Engineer: The target is the head decoration protein from Oceanospirillaceae.
Target sequence: MIEQYIPETWVTGSEPMVTVEGKLAAGLTVAKYTPLGLKKSTGEFHVWDPAATDGTEVAVRLAPAVLDSTGGAVSVQLIKAGTFNPDLVAWPGAATDVQKACAFVGTPIGLQLPG
Starting binder, a 64-residue minibinder: MKEKLKQRLDFLQEQMKEAIKEYENFVKNGPKGKQGKQTEKFFKQYYKELKEEYQEVVEALERL

In silico complex, binder last:
Amino acid sequence: MIEQYIPETWVTGSEPMVTVEGKLAAGLTVAKYTPLGLKKSTGEFHVWDPAATDGTEVAVRLAPAVLDSTGGAVSVQLIKAGTFNPDLVAWPGAATDVQKACAFVGTPIGLQLPG
Amino acid sequence: MKEKLKQRLDFLQEQMKEAIKEYENFVKNGPKGKQGKQTEKFFKQYYKELKEEYQEVVEALERL
């Protein structure tokens, strides 16, 4: 595979990435750039689930790296703002195209294809 | 105060869910072309406003 522009820094118009501390719920293995929603009852972040009804159906953060909470809930840095390639986001398989297109609309996270 | 913020999240989350359903139905069954694009722009703007407020309430809850 030939990728002439492998570095992610070629994304135009990027906002600076901002992270904030959030509590990741216990029992998760989260891939880099996984959308996350806040479970209202616990105040803990879970993988975005567009079929949920507990608050985790609303994406508000991105995972900045692989995150592991299998040893219990952990406080981690979560992406609050920045510009990202939507092709690199780890979308859940159940998400519809409209759900993905709307996921971060209205947040400081922007999705922009390179080019 | 915390309970009022959670009630606000419940309201906004329900409104966003309904907006997504209406938008999905419009994409599938609605008019195409210029009129369709105008309606799509309205759905996206409405959803954006709901999500902006949702994000603000989440930020407020994180600070409590």
């Amino acid at each position: 595979m030939i990728e002439q522009y492998i570095p992610e820094t070629w994304v135009t118009g990027s906002e600076p990435m901002v992270t904030v501390e959030g509590k990741l719920a216990a029992g998760l293995t989260v891939a880099k750039y996984t959308p996350l929603g806040l479970k209202k009852s616990t105040g803990e972040f879970h993988v975005w689930d567009p079929a949920a009804t507990d608050g985790t159906e609303v994406a508000v953060r991105l995972a900045p790296a692989v995150l592991d909470s299998t040893g219990g809930a952990v406080s981690v840095q979560l992406i609050k703002a920045g510009t990202f390639n939507p092709d690199l986001v780890a979308w859940p398989g159940a998400a519809t195209d409209v759900q993905k297109a709307c996921a971060f609309v209205g947040t400081p996270i922007g999705l922009q294809l390179p080019g | 105060m915390k309970e009022k913020l959670k009630q606000r999240l419940d309201f906004l989350q329900e409104q966003m869910k309904e907006a997504i359903k209406e938008y999905e139905n419009f994409v599938k069954n609605g008019p195409k072309g210029k009129q369709g694009k105008q309606t799509e722009k309205f759905f996206k703007q409405y959803y954006k406003e709901l999500k902006e407020e949702y994000q603000e309430v989440v930020e407020a809850l994180e600070r409590l």
Every structure and every change in binding discussed here is computed; nothing has been measured. The first variant carries Y47F, Y54L and E59N, all on helix 2 of the binder. What is the binding consequence for the target?

Analyst: Reduced binding, by prediction, so the starting design stays the current lead. In that lead, binder Y47 lies against target C102 and V105, Y54 covers target V58 and V60, and E59 forms salt bridges with target R61 and K80. The model does not settle on a trustworthy pose for the variant, so the replacement contacts can't be read. One likely factor is E59N, since asparagine is neutral and can't pair with two basic residues as glutamate does. The three mutations came together, though, so none can be singled out.

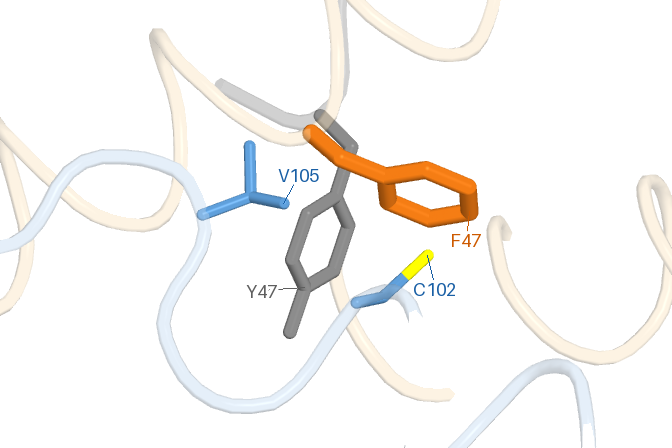
Y47F laid onto the earlier design's pose, old side chain gray and new one orange, with target C102 and V105 in blue. These views use one predicted model apiece and draw its polar contacts as dashes; the text follows the consensus of the predictions, so the two can differ.

Engineer: Next, I20Q and E24Q on helix 1, with V57A on helix 2. Does this variant reduce binding to the target?

Analyst: Yes, it is predicted to reduce it, and the lead is unchanged. Binder I20 sits against target V98 and C102, while E24 hydrogen-bonds to target T96 and also touches V98. V57 has no steady target contact. Again the variant's pose is too uncertain to show what the new side chains do. I20Q probably hurts, because it puts a polar amide where a greasy side chain met valine and cysteine, but the variant doesn't separate it from E24Q or V57A.

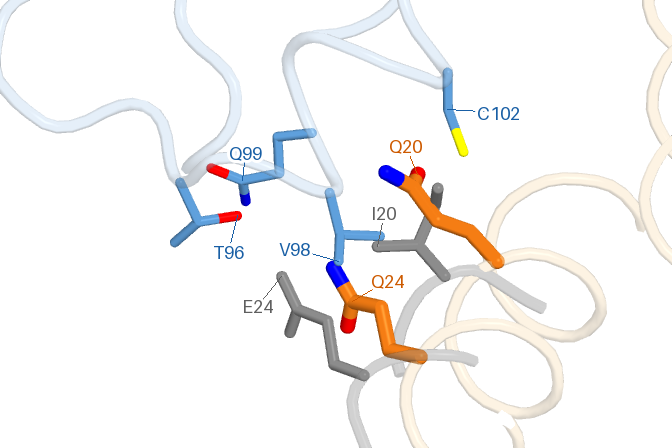
I20Q and E24Q, shown with target T96, V98, Q99 and C102.

Engineer: Say whether Y47R with E62A raises binding. Both are on helix 2.

Analyst: It doesn't; the prediction is that it lowers it. Binder Y47 gives an aromatic face to target C102 and V105, and E62 rests against target F45. The new pose can't be trusted, so the old contacts are the only guide. A charged arginine is a poor substitute for an aromatic ring beside a cysteine and a valine, which may be part of the loss. E62A also trims a side chain next to F45, and the two effects are not isolated. Neither mutation is carried forward.

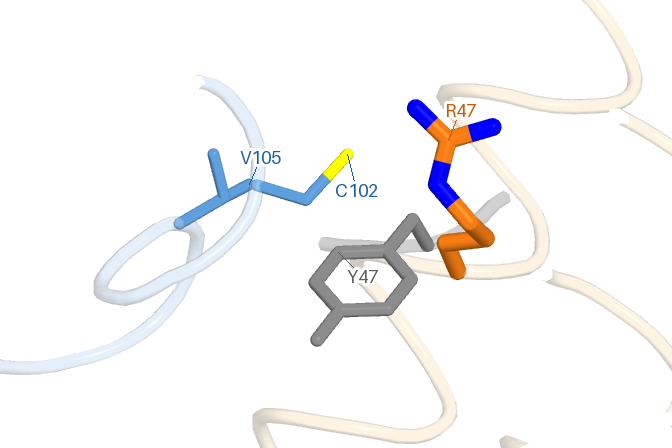
Y47R, shown with target C102 and V105.

Engineer: Predict the outcome of E24V, K48Y and Q55L on complex formation with the target. E24 is on helix 1, the other two on helix 2.

Analyst: Complex formation is predicted to be disfavoured, and the lead stands. Binder E24 brings its hydrogen bond to target T96 and its contact with V98. K48 lies along target V105 and G106, and Q55 makes only light contact with target V60, R61, T107 and P108. No reliable pose emerges for the variant. Valine can't make a side-chain hydrogen bond to T96, which is a plausible cost, but K48Y and Q55L change the same interface and could matter as much.

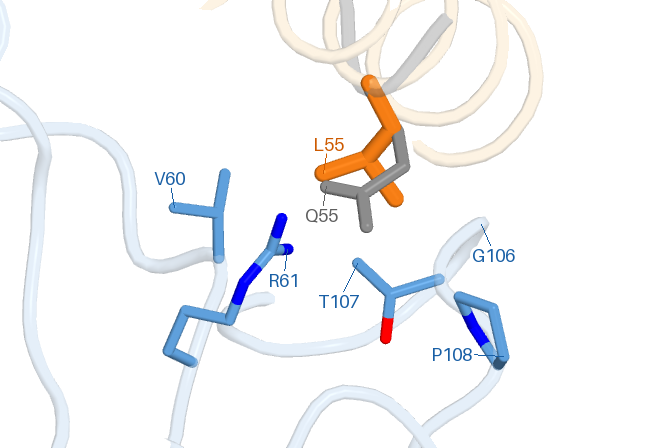
Q55L laid onto the earlier design's pose, with target V60, R61, G106, T107 and P108.

Engineer: E59D alone, on helix 2: keep or toss, binding-wise?

Analyst: Either; binding is predicted to be about the same, and the lead keeps E59. The glutamate pairs with target R61 and K80 and also lies against K80. The aspartate holds the salt bridge with K80 but not the one with R61. Both residues are acidic, so the likely reason for the flat result is that the negative charge survives even though the side chain is shorter.

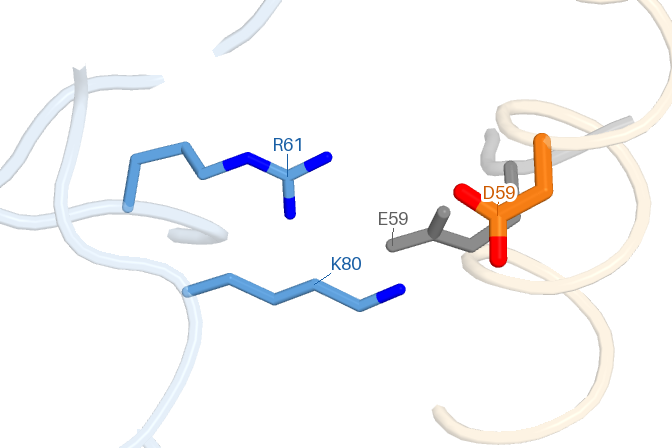
E59D, shown with target R61 and K80.

Engineer: Now E52Q and Q55N, both on helix 2. What is the binding consequence?

Analyst: Essentially unaltered binding, as modelled, and neither mutation is adopted. Binder Q52 rests on target G106 just as E52 did. N55 keeps a light touch on target V60 and P108 but no longer reaches R61 or T107. Since Q55 had only slight contacts to begin with, there was probably little to lose. The charge removed at position 52 had no salt bridge with the target.

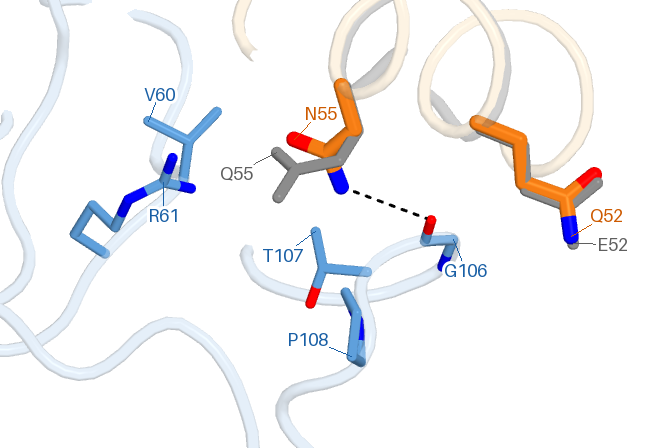
E52Q and Q55N, shown with target V60, R61, G106, T107 and P108.

Engineer: The next variant pairs Q13E on helix 1 with K48A on helix 2. Does it reduce binding to the target?

Analyst: No, it is predicted to increase it, so this variant becomes the current lead and both mutations are carried forward. Binder Q13 hydrogen-bonds to target K40 and E57 and to the backbone of T53. E13 gives those up for a salt bridge with K40, at the price of sitting near the like charge of E57. A48 still touches target V105 but loses G106, and binder E52 loses G106 too. The gain may come from pairing an acid with K40, yet K48A arrived in the same step and the two are not separated.

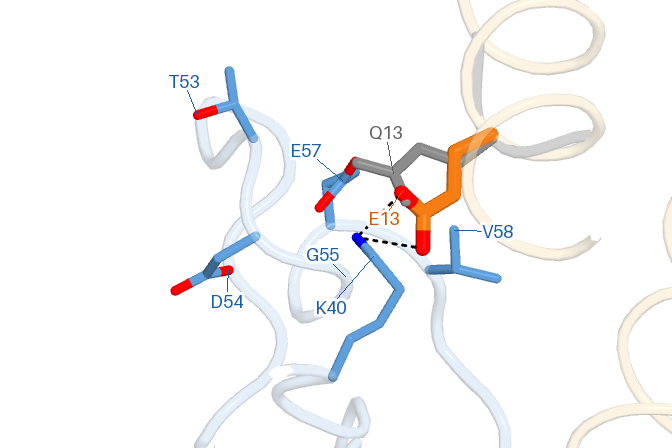
Q13E, shown with target K40, T53, D54, G55, E57 and V58.

Engineer: Starting from that lead, say whether E13Q with A48I raises binding.

Analyst: It doesn't; it is predicted to lower it by a large margin, and the lead holds. E13Q undoes the recent change and removes the charge that pairs with target K40. A48I puts a bulkier, branched side chain where alanine sits against target V105. The pose is unreliable, so the new contacts say nothing. Losing the K40 salt bridge is a reasonable suspect, but isoleucine at 48 may be just as much to blame.

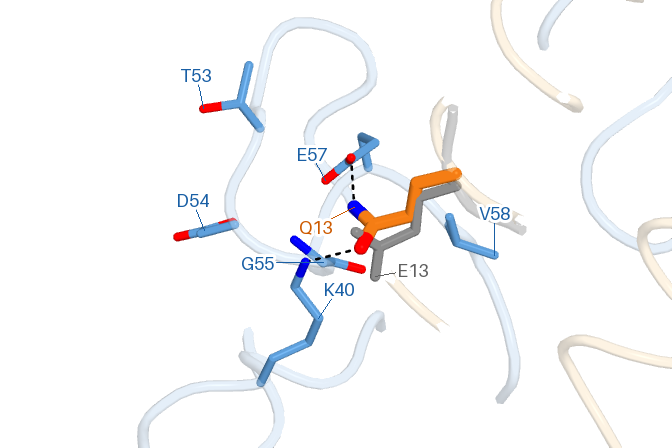
E13Q, shown with target K40, T53, D54, G55, E57 and V58.

Engineer: Predict the outcome of E24L on helix 1 with E59N on helix 2 for complex formation.

Analyst: Complex formation is predicted to be disfavoured, and both mutations are dropped. In the current lead, binder E24 hydrogen-bonds to target T96 and touches V98, while E59 has a salt bridge with target K80. Leucine can't make the first interaction through its side chain, and neutral asparagine can't make the second. Either loss could explain the result, and the model offers no dependable pose to decide between them. It does fit the E59D result, where the charge stayed and binding held.

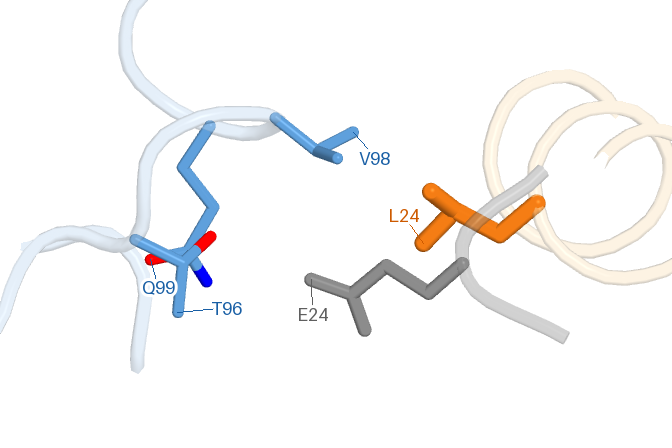
E24L, shown with target T96, V98 and Q99.

Engineer: L9A on helix 1 and E62Q near the end of helix 2: keep or toss, binding-wise?

Analyst: Keep; binding is predicted to improve, and this variant is the new current lead. Binder A9 still lies against target K40, as L9 did. At position 62, the glutamate's salt bridge with target R61 gives way to a hydrogen bond from Q62 to the backbone of G43, plus contact with F45. Binder K17 also gains a salt bridge with target E57. An uncharged amide may suit the G43 and F45 patch better than an acid, but this pair alone doesn't show which mutation helps.

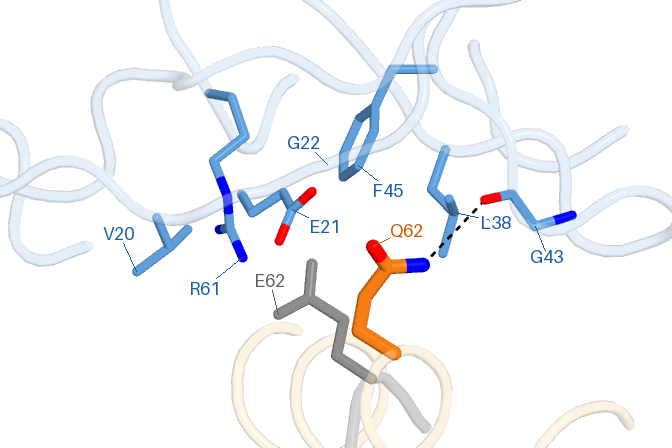
E62Q, shown with target V20, E21, G22, L38, G43, F45 and R61.

Engineer: K6I alone, on helix 1. What is the binding consequence?

Analyst: Enhanced binding, by prediction, and since the mutation stands alone, the gain belongs to it. I6 joins the current lead. Binder K6 only grazes target K40 and S41, whereas I6 lies firmly against K40. Binder L61, on helix 2, also picks up contact with target L38. The likely reason is charge: a lysine facing a lysine is repulsive, and isoleucine removes that while offering a greasy surface to the long carbon chain of K40.

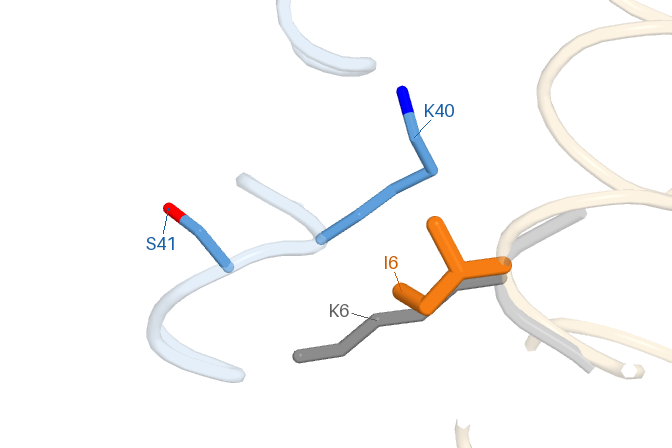
K6I, shown with target K40 and S41.

Engineer: Does the variant with A9S and E24A, both on helix 1, reduce binding to the target?

Analyst: Yes, it is predicted to reduce it, and the lead is kept. Binder S9 swaps alanine's contact with target K40 for a hydrogen bond to it. A24 still touches target V98 but loses the hydrogen bond to T96, and binder I20 lets go of V98. The lost polar contact at T96 is the plainer explanation, since alanine has no side-chain group to replace it. A9S can't be cleared, because it was never tried alone.

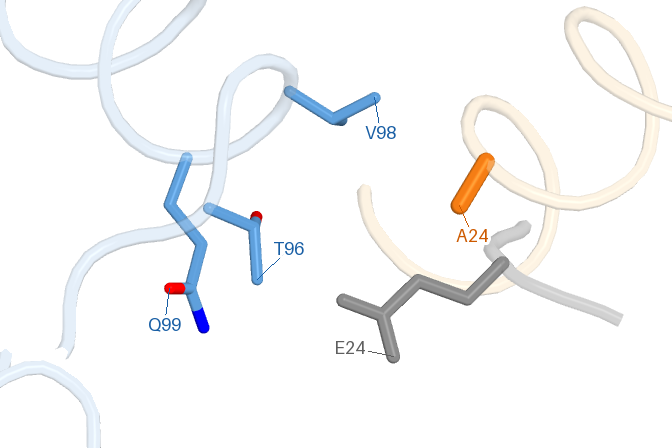
E24A, shown with target T96, V98 and Q99.

Engineer: Say whether E13Q on helix 1 with Q62E on helix 2 raises binding. Both return to the starting residues.

Analyst: It doesn't; binding is predicted to fall sharply, so E13 and Q62 stay. Binder Q13 hydrogen-bonds to target K40 and E57, but the salt bridge with K40 is gone. E62 regains its salt bridge with target R61 and loses the hydrogen bond to the backbone of G43. Counting interactions doesn't explain so large a drop, as several are merely exchanged. The inference is that charge pairing at K40 and a neutral amide near G43 are worth more than their replacements, with the split between them unknown.

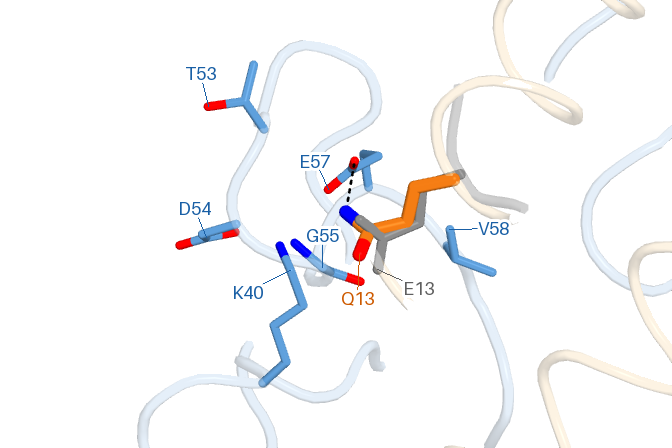
E13Q, shown with target K40, T53, D54, G55, E57 and V58.

Engineer: Predict the outcome of M16W on helix 1 with Q62N on helix 2.

Analyst: Complex formation is predicted to be strongly disfavoured, and the lead is unchanged. Binder W16 still meets target V58, as M16 did. N62 stays against target F45 but loses the hydrogen bond to the backbone of G43, perhaps because asparagine is shorter than glutamine. Elsewhere, I20 loses V98 and E24 loses T96, while K2 and Q55 gain hydrogen bonds. Tryptophan's bulk may be what disturbs the helix 1 contacts, but the variant doesn't isolate it.

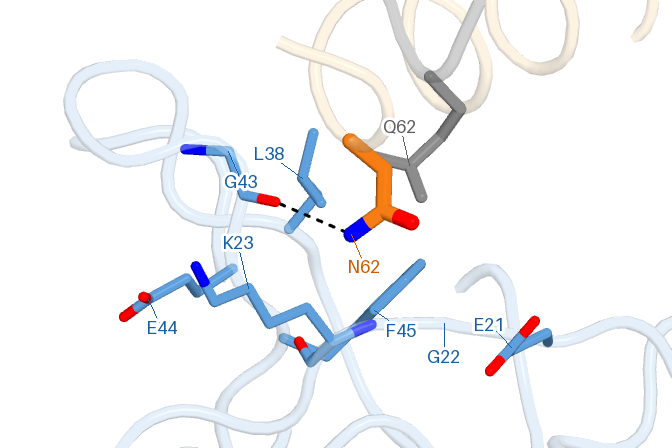
Q62N, shown with target E21, G22, K23, L38, G43, E44 and F45.

Engineer: D10F and E13D on helix 1, plus Q55L on helix 2: keep or toss?

Analyst: Toss; binding is predicted to worsen. Binder D10 has a salt bridge with target K40, and F10 manages only a faint contact there. D13 keeps its own salt bridge with K40 and moves against target E57 and V58. L55 touches target V60 and T107 just as Q55 did. I6 and A9 both lose K40, and L61 loses L38. Replacing an acid that pairs with K40 by a neutral ring is the likeliest cost, though the three mutations are not separated.

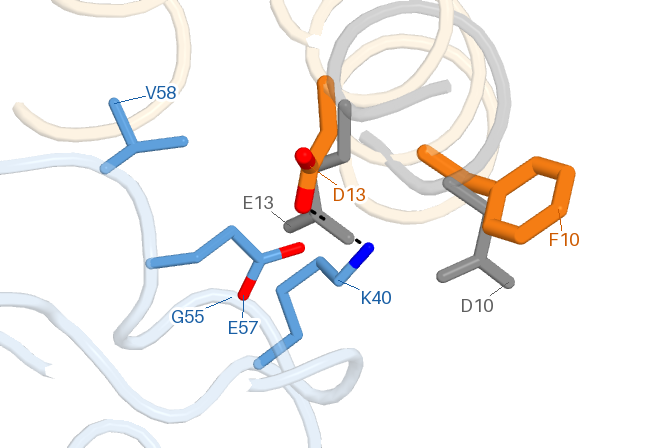
D10F and E13D, shown with target K40, G55, E57 and V58.

Engineer: I20L on helix 1, with T39M and E40D at the start of helix 2. What is the binding consequence?

Analyst: Enhanced binding, as predicted, and all three mutations enter the current lead. The contacts don't explain it well. Binder L20 keeps target C102 but loses V98, and positions 39 and 40 have no steady target contact before or after. Binder K44 gains contact with target V105. Leucine keeps position 20 hydrophobic, which at least suits the site, but the source of the gain stays open.

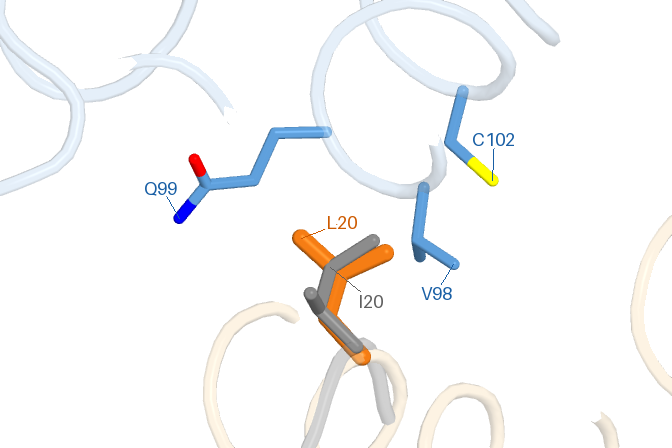
I20L, shown with target V98, Q99 and C102.

Engineer: Does A9L, alone on helix 1, reduce binding to the target?

Analyst: No, binding is predicted to hold at about the same level, and the lead keeps A9. Both side chains lie against target K40. With L9, binder Q55 gains hydrogen bonds to target R61 and the backbone of V60, and E59 gains contact with K80, while L61 loses L38. Both residues are nonpolar, so K40 probably accepts either. This also suggests that L9A contributed little to the earlier gain it shared with E62Q.

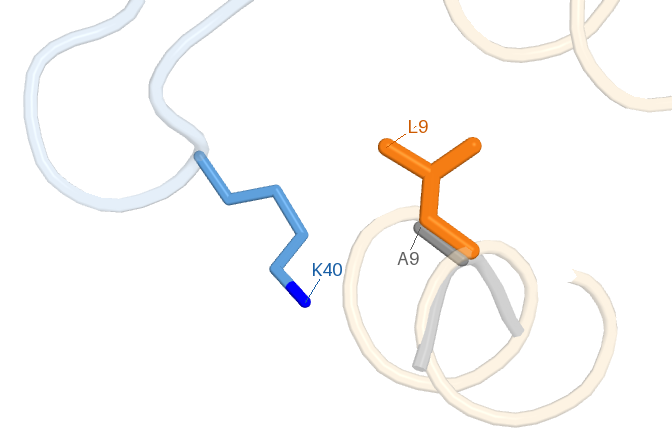
A9L, shown with target K40.

Engineer: Say whether E59D raises binding, now that it is made alone in this newer background.

Analyst: It doesn't; binding is predicted to be flat, and E59 stays. Both the glutamate and the aspartate form salt bridges with target R61 and K80, and binder Q55 gains a hydrogen bond to R61. The same swap was neutral in the starting design, so the likely requirement is an acid, with its length secondary.

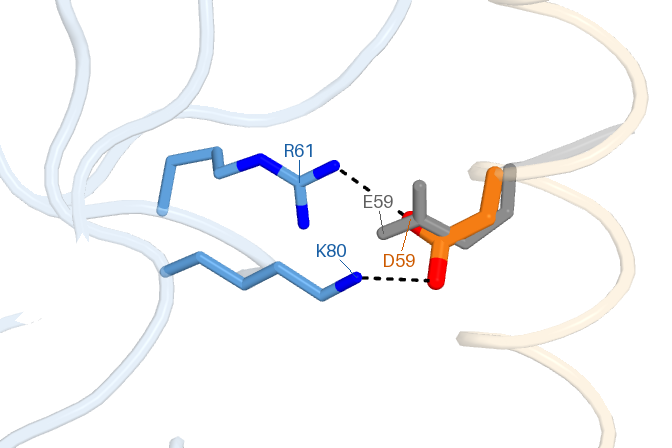
E59D, shown with target R61 and K80.

Engineer: Which design is the overall best, then?

Analyst: The lead that took in I20L, T39M and E40D. It differs from the start by K6I, L9A, Q13E, I20L, T39M, E40D, K48A and E62Q, and its predicted binding is far better than the starting design's.
Final binder: MKEKLIQRADFLEEQMKEALKEYENFVKNGPKGKQGKQMDKFFKQYYAELKEEYQEVVEALQRL

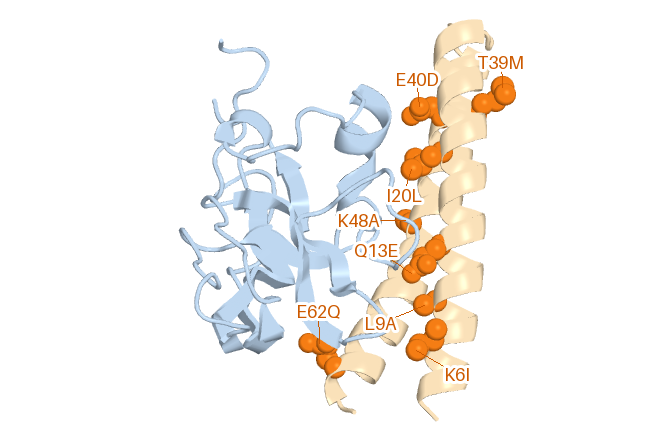
The whole final complex, target pale blue and binder pale orange, with the side chains that differ from the start as orange spheres.

Engineer: What does this target want from a binder?

Analyst: Around target K40, the predictions favor acids at positions 10 and 13 with nonpolar neighbours. K6I is the clearest single gain, and position 9 takes alanine or leucine equally well. Both variants that returned E13 to glutamine fell far behind, each with a second mutation.

Around target V98, C102 and V105, they favor hydrophobic or aromatic side chains at positions 20, 23, 43 and 47. Arginine at 47 and glutamine at 20 appear only in losing variants, while Y47F is unresolved because it came with two other mutations. At 48, alanine sits in the best design, and tyrosine and isoleucine only in losing combinations.

Position 24 is best left as glutamate: glutamine, valine, leucine and alanine all appear in weaker variants, always with company. Its hydrogen bond to target T96 is absent from the final model, so that contact may not be the whole reason.

Near target R61 and K80, position 59 wants an acid. Aspartate is neutral twice on its own, and asparagine appears only in losing pairs or trios. Near target G43 and F45, glutamine at 62 is favored over glutamate, alanine and asparagine, though never in isolation.

Binder K51 and Y54 hold the centre of the interface, around target V58. K51 was never varied and Y54 only once, in a trio, so keeping them is the cautious choice. What to avoid is a positive charge facing K40, lost acids opposite the target's basic residues, and polar or charged groups against its greasy patch.